Student: The target is a biotin/lipoyl attachment domain-containing protein from Bacillota.

Target sequence: MAGDAVTAPMPGNILKVNVTAGQAVKEGDVLVVLEAMKMENEILAPKACTVKQVLVSKGSTVDTGATLVVLG

Starting nanobody, numbered sequentially: QVQLVESGGGLVQPGGSLRLSCAASGSFDSIQSMGWYRQAPGEQRESVASMNSRGRANYADSVKGRFTISRDNAKNTVALQMNSLKPEDTAVYYCHAMVWARGRYDLYWGQGTQVTVSS

The predicted pose of the binder on its target:
Amino acid sequence: MAGDAVTAPMPGNILKVNVTAGQAVKEGDVLVVLEAMKMENEILAPKACTVKQVLVSKGSTVDTGATLVVLG
Amino acid sequence: QVQLVESGGGLVQPGGSLRLSCAASGSFDSIQSMGWYRQAPGEQRESVASMNSRGRANYADSVKGRFTISRDNAKNTVALQMNSLKPEDTAVYYCHAMVWARGRYDLYWGQGTQVTVSS
């Protein structure tokens, strides 16, 4: 798989998925909102790129290191 | 690797103020967010405040209006101004950062600084 895997930096629940496969994003666009430790954490695009895969949905529970989105 | 160093904790009377500071150093491409968690004895660690690289701040309901988070992205520092402190704010405060490096996000924590609010 050619691309960067955006992983969960902490365990939590997915509150929102703001992107779909094939979508172009810019640095700072919100990819996923993760609830952890009673607070929403916006997981941002680290650079301008295209979303290759979305591996989570609203309501998913993830552990540290779980892949959320693959970027191209 | 990334290292986080906190400062500014201490003992203060109810109603008082403290300012916490944290600096990030090390090897990374960018810091996506910086913030503060706290943990009181026997309690689970809880989020206090965070700020992403674009300046969006989030606060726990229990500190809104009393605490203000700020970042200096050029210096990779985050600060927490804590006003109107209450005994229930007593905890160890941990700096944290979500860091992008080598195609992944990782979360880093500082060693913690004690804040005690007591008569």

Tutor: All structures and binding outcomes here are computed, not measured.

Student: What does R to K at position 104 of the binder do?

Tutor: Predicted affinity is about the same, so the starting design remains the running best. Either side chain only grazes target A5 and T7.

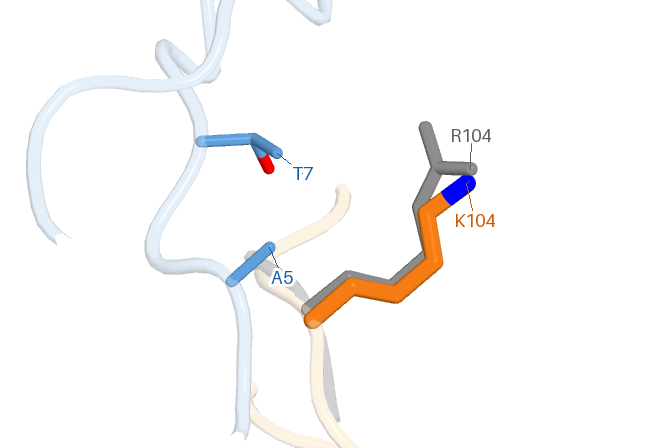
R to K at position 104, with the old side chain gray, the new one orange, and target A5 and T7 blue. Only one of the repeated predictions is pictured each time, with dashes for its possible hydrogen bonds; a bond that most other predictions lack is treated as absent in the text.

Student: And S to A at position 53 with L to Y at position 107?

Tutor: The prediction is level, and neither is kept. Binder residue 53 still skims target L44, and the tyrosine rests on target P9 and M10 as the leucine does.

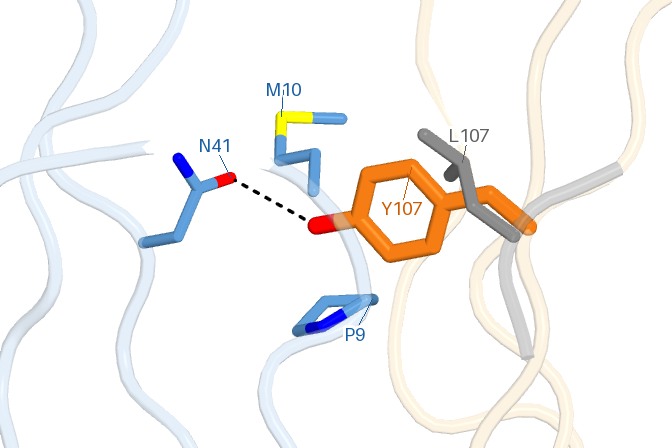
L to Y at position 107, with target P9, M10 and N41.

Student: What about R to K at position 56?

Tutor: No real change is expected, so arginine stays. Lysine loses the packing against target E42 but preserves the salt bridge, suggesting that either positive side chain serves.

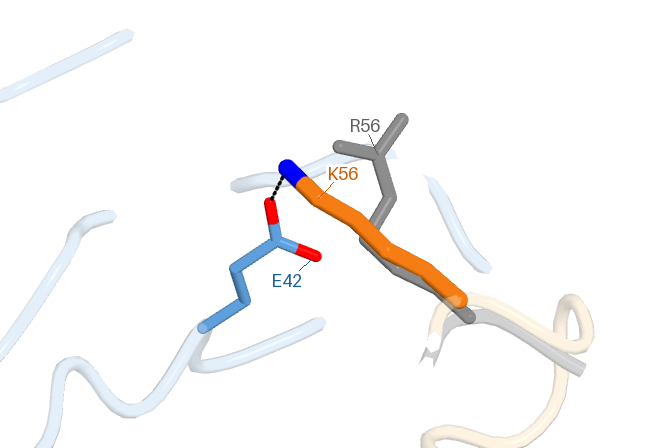
R to K at position 56, with target E42.

Student: M to Y at position 98 with L to V at position 107?

Tutor: This design is predicted to bind far more tightly and becomes the running best. Binder Y98 retains methionine's contacts with target P9 and I43, while also packing against T7 and hydrogen bonding to its backbone. Binder V107 touches target P9 but no longer M10.

Elsewhere, binder G103 and Y105 gain backbone bonds with target A5, and binder N58 bonds to the backbone of target E40. Tyrosine plausibly suits a nonpolar patch edged by exposed backbone, though the credit belongs to the pair.

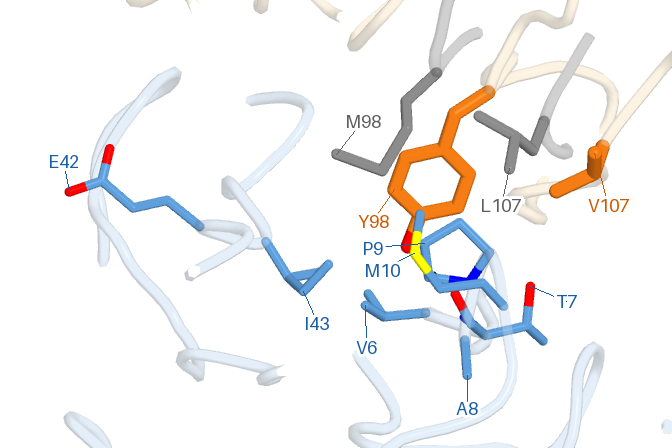
M to Y at position 98 and L to V at position 107, with target T7, P9, M10 and I43.

Student: S to Y at position 53 plus R to Y at position 54?

Tutor: They underperform in silico and are dropped. Binder Y53 finds no stable contact. Y54 lies against target G28 and L44 but lacks arginine's hydrogen bond to the backbone of target E27, which may be part of the cost.

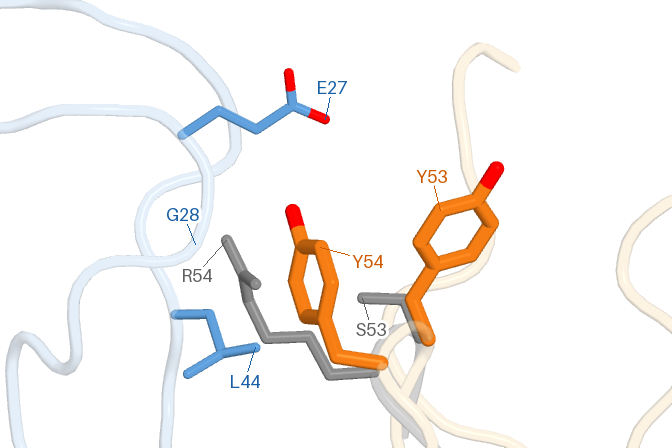
S to Y at position 53 and R to Y at position 54, with target E27, G28 and L44.

Student: How does Y to T at position 105 fare?

Tutor: It comes out far ahead in the prediction and is the new running best. Tyrosine's packing against target V6 and P46 goes, as does its bond to the L44 backbone. Threonine preserves the main-chain bonds to target A5 and T7, and adds hydrogen bonds to both the backbone and side chain of T7. A hydroxyl held close to the binder's backbone seems to reinforce the pairing with this target strand.

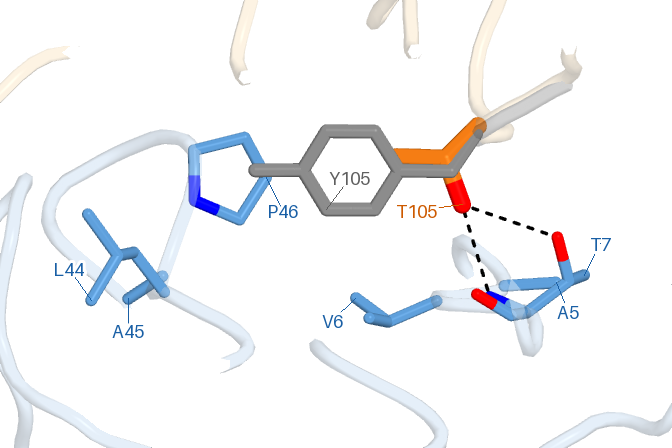
Y to T at position 105, with target A5, V6, T7, L44 and P46.

Student: R to K at position 104 together with T to E at position 105?

Tutor: The pair is expected to hurt badly and is discarded. No reliable binding pose emerges, so the new contacts are unknown. Since the lysine alone is neutral in the starting design, suspicion falls on glutamate, which removes the hydroxyl that bonds to target T7.

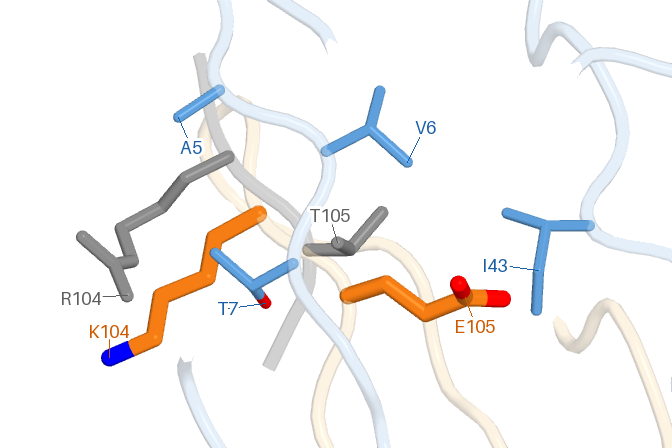
R to K at position 104 and T to E at position 105, with target A5, V6 and T7.

Student: N to H at position 58 and H to F at position 96?

Tutor: Predicted affinity is much lower, so neither stays. Binder H58 loses asparagine's packing against target M39 and its bond to the E40 backbone. Binder residue 96 goes from brushing target P9 to having no lasting contact. The lost bond is a plausible cause, but either substitution could be responsible.

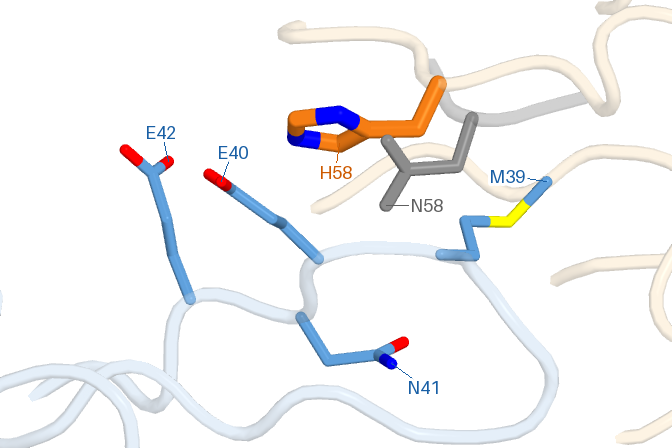
N to H at position 58, with target M39 and E40.

Student: Q to G at position 32 with T to Y at position 105?

Tutor: This falls behind in the prediction and is set aside. Glycine gives up glutamine's contact with target P46. Tyrosine recovers its earlier contacts at the expense of threonine's extra bonds to target T7, consistent with those bonds mattering.

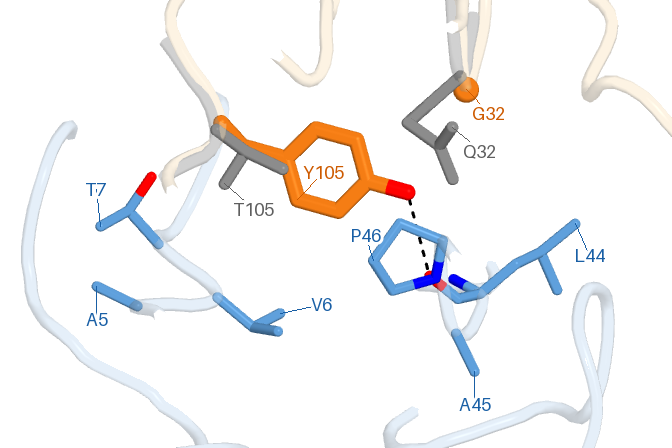
Q to G at position 32 and T to Y at position 105, with target V6, T7, L44 and P46.

Student: What happens with S to D at position 30 and Y to R at position 98?

Tutor: The design underperforms severely in silico, has no trustworthy pose and is dropped. Binder S30 hardly reaches target P46, whereas binder Y98 engages target T7, P9 and I43. Putting a charge on that largely nonpolar patch is the likelier problem.

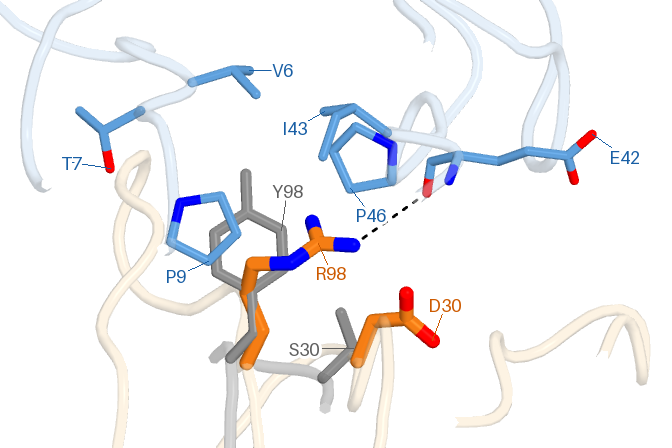
S to D at position 30 and Y to R at position 98, with target T7, P9, I43 and P46.

Student: And N to K at position 52?

Tutor: It is predicted to bind far more weakly, so asparagine stays. Lysine still touches target L44 and adds hydrogen bonds to N41 and the E42 backbone. However, binder R54 loses its packing against target G28 and L44, and binder N58 loses its bond to target E40. The longer, charged side chain may displace its neighbours.

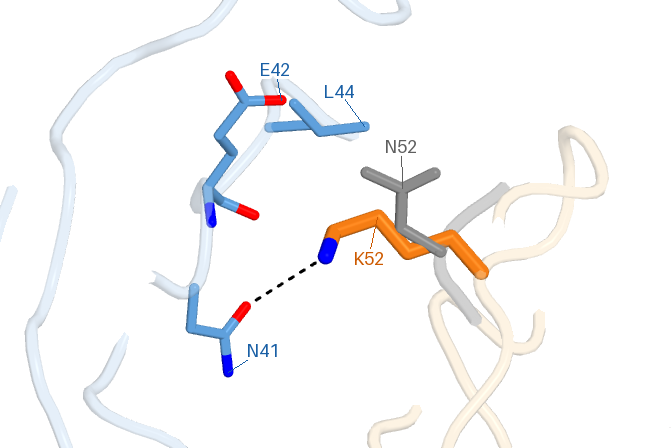
N to K at position 52, with target N41, E42 and L44.

Student: Y to T at position 59?

Tutor: The prediction is essentially unchanged, and the running best stands. Both residues make only glancing contact with target M39.

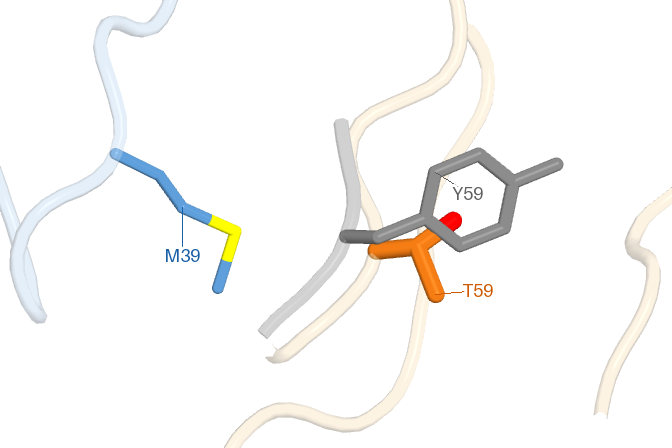
Y to T at position 59, with target M39.

Student: Y to M at position 59 plus T to Q at position 105?

Tutor: They come out far behind in the prediction and are not kept. Binder residue 59 remains peripheral. Q105 maintains backbone pairing with target A5 and T7 and touches V6, but lacks threonine's side-chain bonds to T7. That loss is the likelier cause, though the methionine is not tested alone.

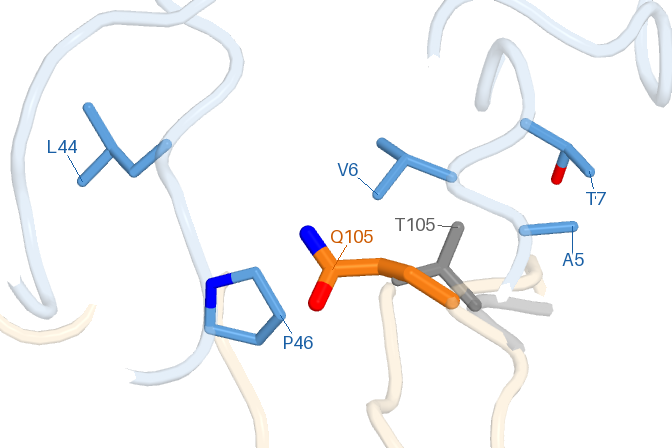
T to Q at position 105, with target A5, V6 and T7.

Student: Q to N at position 32 with S to R at position 53?

Tutor: Predicted affinity is lower, and both are dropped. Binder N32 trades packing against target P46 for a bond to the L44 backbone, while binder R53 gains a salt bridge with target E27. These contacts do not explain the decline.

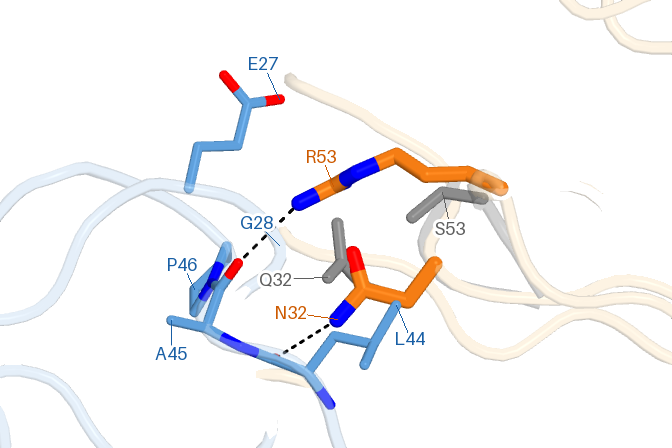
Q to N at position 32 and S to R at position 53, with target E27, L44 and P46.

Student: Y to T at position 59 with V to A at position 107?

Tutor: This design outperforms in silico and becomes the running best. Locally little changes: binder T59 skims target M39, and binder A107 still sits on target P9. In the framework, though, binder Y37 gains contact with target M10, binder R45 meets target M37, and binder E46 forms a salt bridge with target K38. The threonine alone is neutral, so alanine, by itself or in combination, may let the framework settle closer.

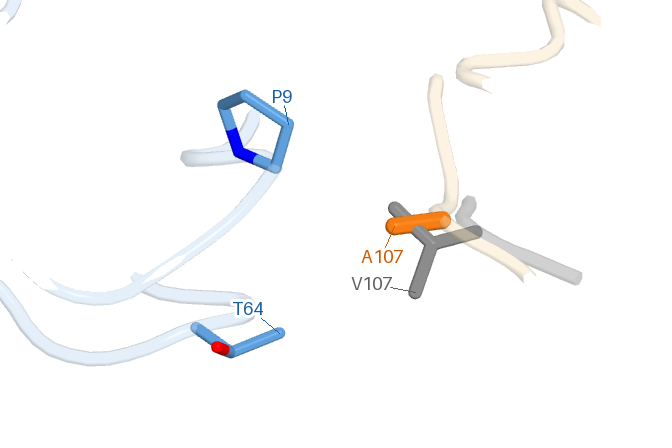
V to A at position 107, with target P9 and T64.

Student: N to M at position 52 and R to W at position 104?

Tutor: Together they are expected to hurt, and neither is retained. Binder M52 adds target E42 to its L44 contact, and binder W104 adds target T7 to its A5 contact. The extra packing leaves the result unexplained.

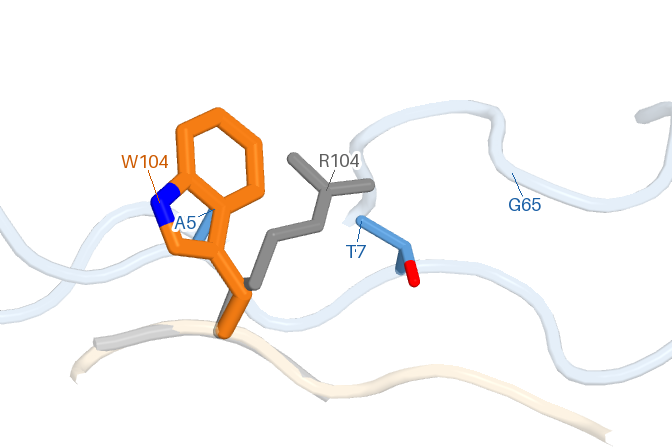
R to W at position 104, with target A5, T7 and G65.

Student: What about W to Y at position 100?

Tutor: Predicted affinity is far lower, so tryptophan stays. Tyrosine still touches target D4 and P46 and adds a hydrogen bond to D4, but loses K47. The salt bridge from binder E46 to target K38 also disappears. The broader tryptophan ring probably covers this patch better.

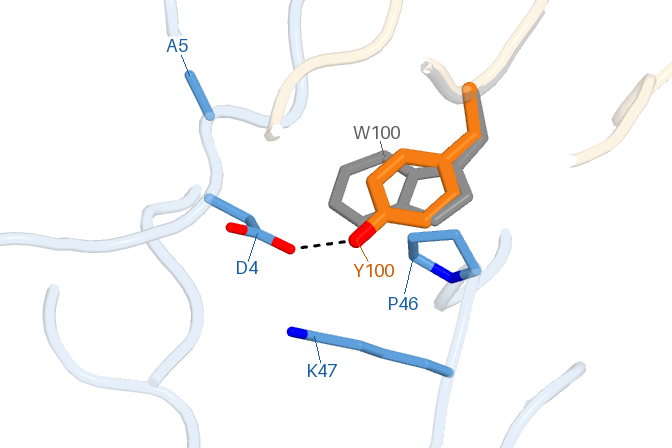
W to Y at position 100, with target D4, P46 and K47.

Student: Which design is best overall?

Tutor: The one carrying Y to T at position 59, M to Y at position 98, Y to T at position 105 and L to A at position 107. It is predicted to bind far more tightly than the start, with a confidently modelled interface.

Final sequence: QVQLVESGGGLVQPGGSLRLSCAASGSFDSIQSMGWYRQAPGEQRESVASMNSRGRANTADSVKGRFTISRDNAKNTVALQMNSLKPEDTAVYYCHAYVWARGRTDAYWGQGTQVTVSS

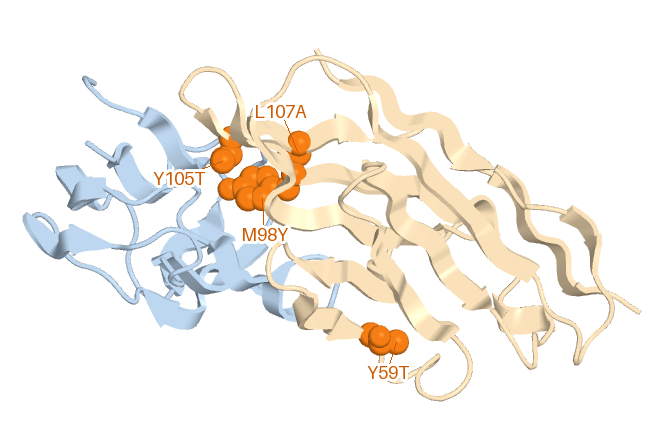
The final complex, with the target pale blue, the binder pale orange and side chains that differ from the start as orange spheres.

Student: So what does this target want from a binder?

Tutor: The predictions favor a CDR3 loop that pairs with the target strand from A5 to T7. On the binder, that means threonine at 105 to bond with target T7, tyrosine at 98 over target P9 and I43, and tryptophan at 100 across target D4, P46 and K47. Binder position 107 tolerates several sizes, with alanine in the best design.

In CDR2, they favor asparagines at 52 and 58, and accept either arginine or lysine at 56 opposite target E42. The framework covers target M10, M37 and K38.

They argue against longer side chains at binder positions 52 and 105, a smaller ring at 100 and probably a charge at 98. Added contacts alone do not ensure higher predicted affinity, especially when neighbouring residues lose theirs.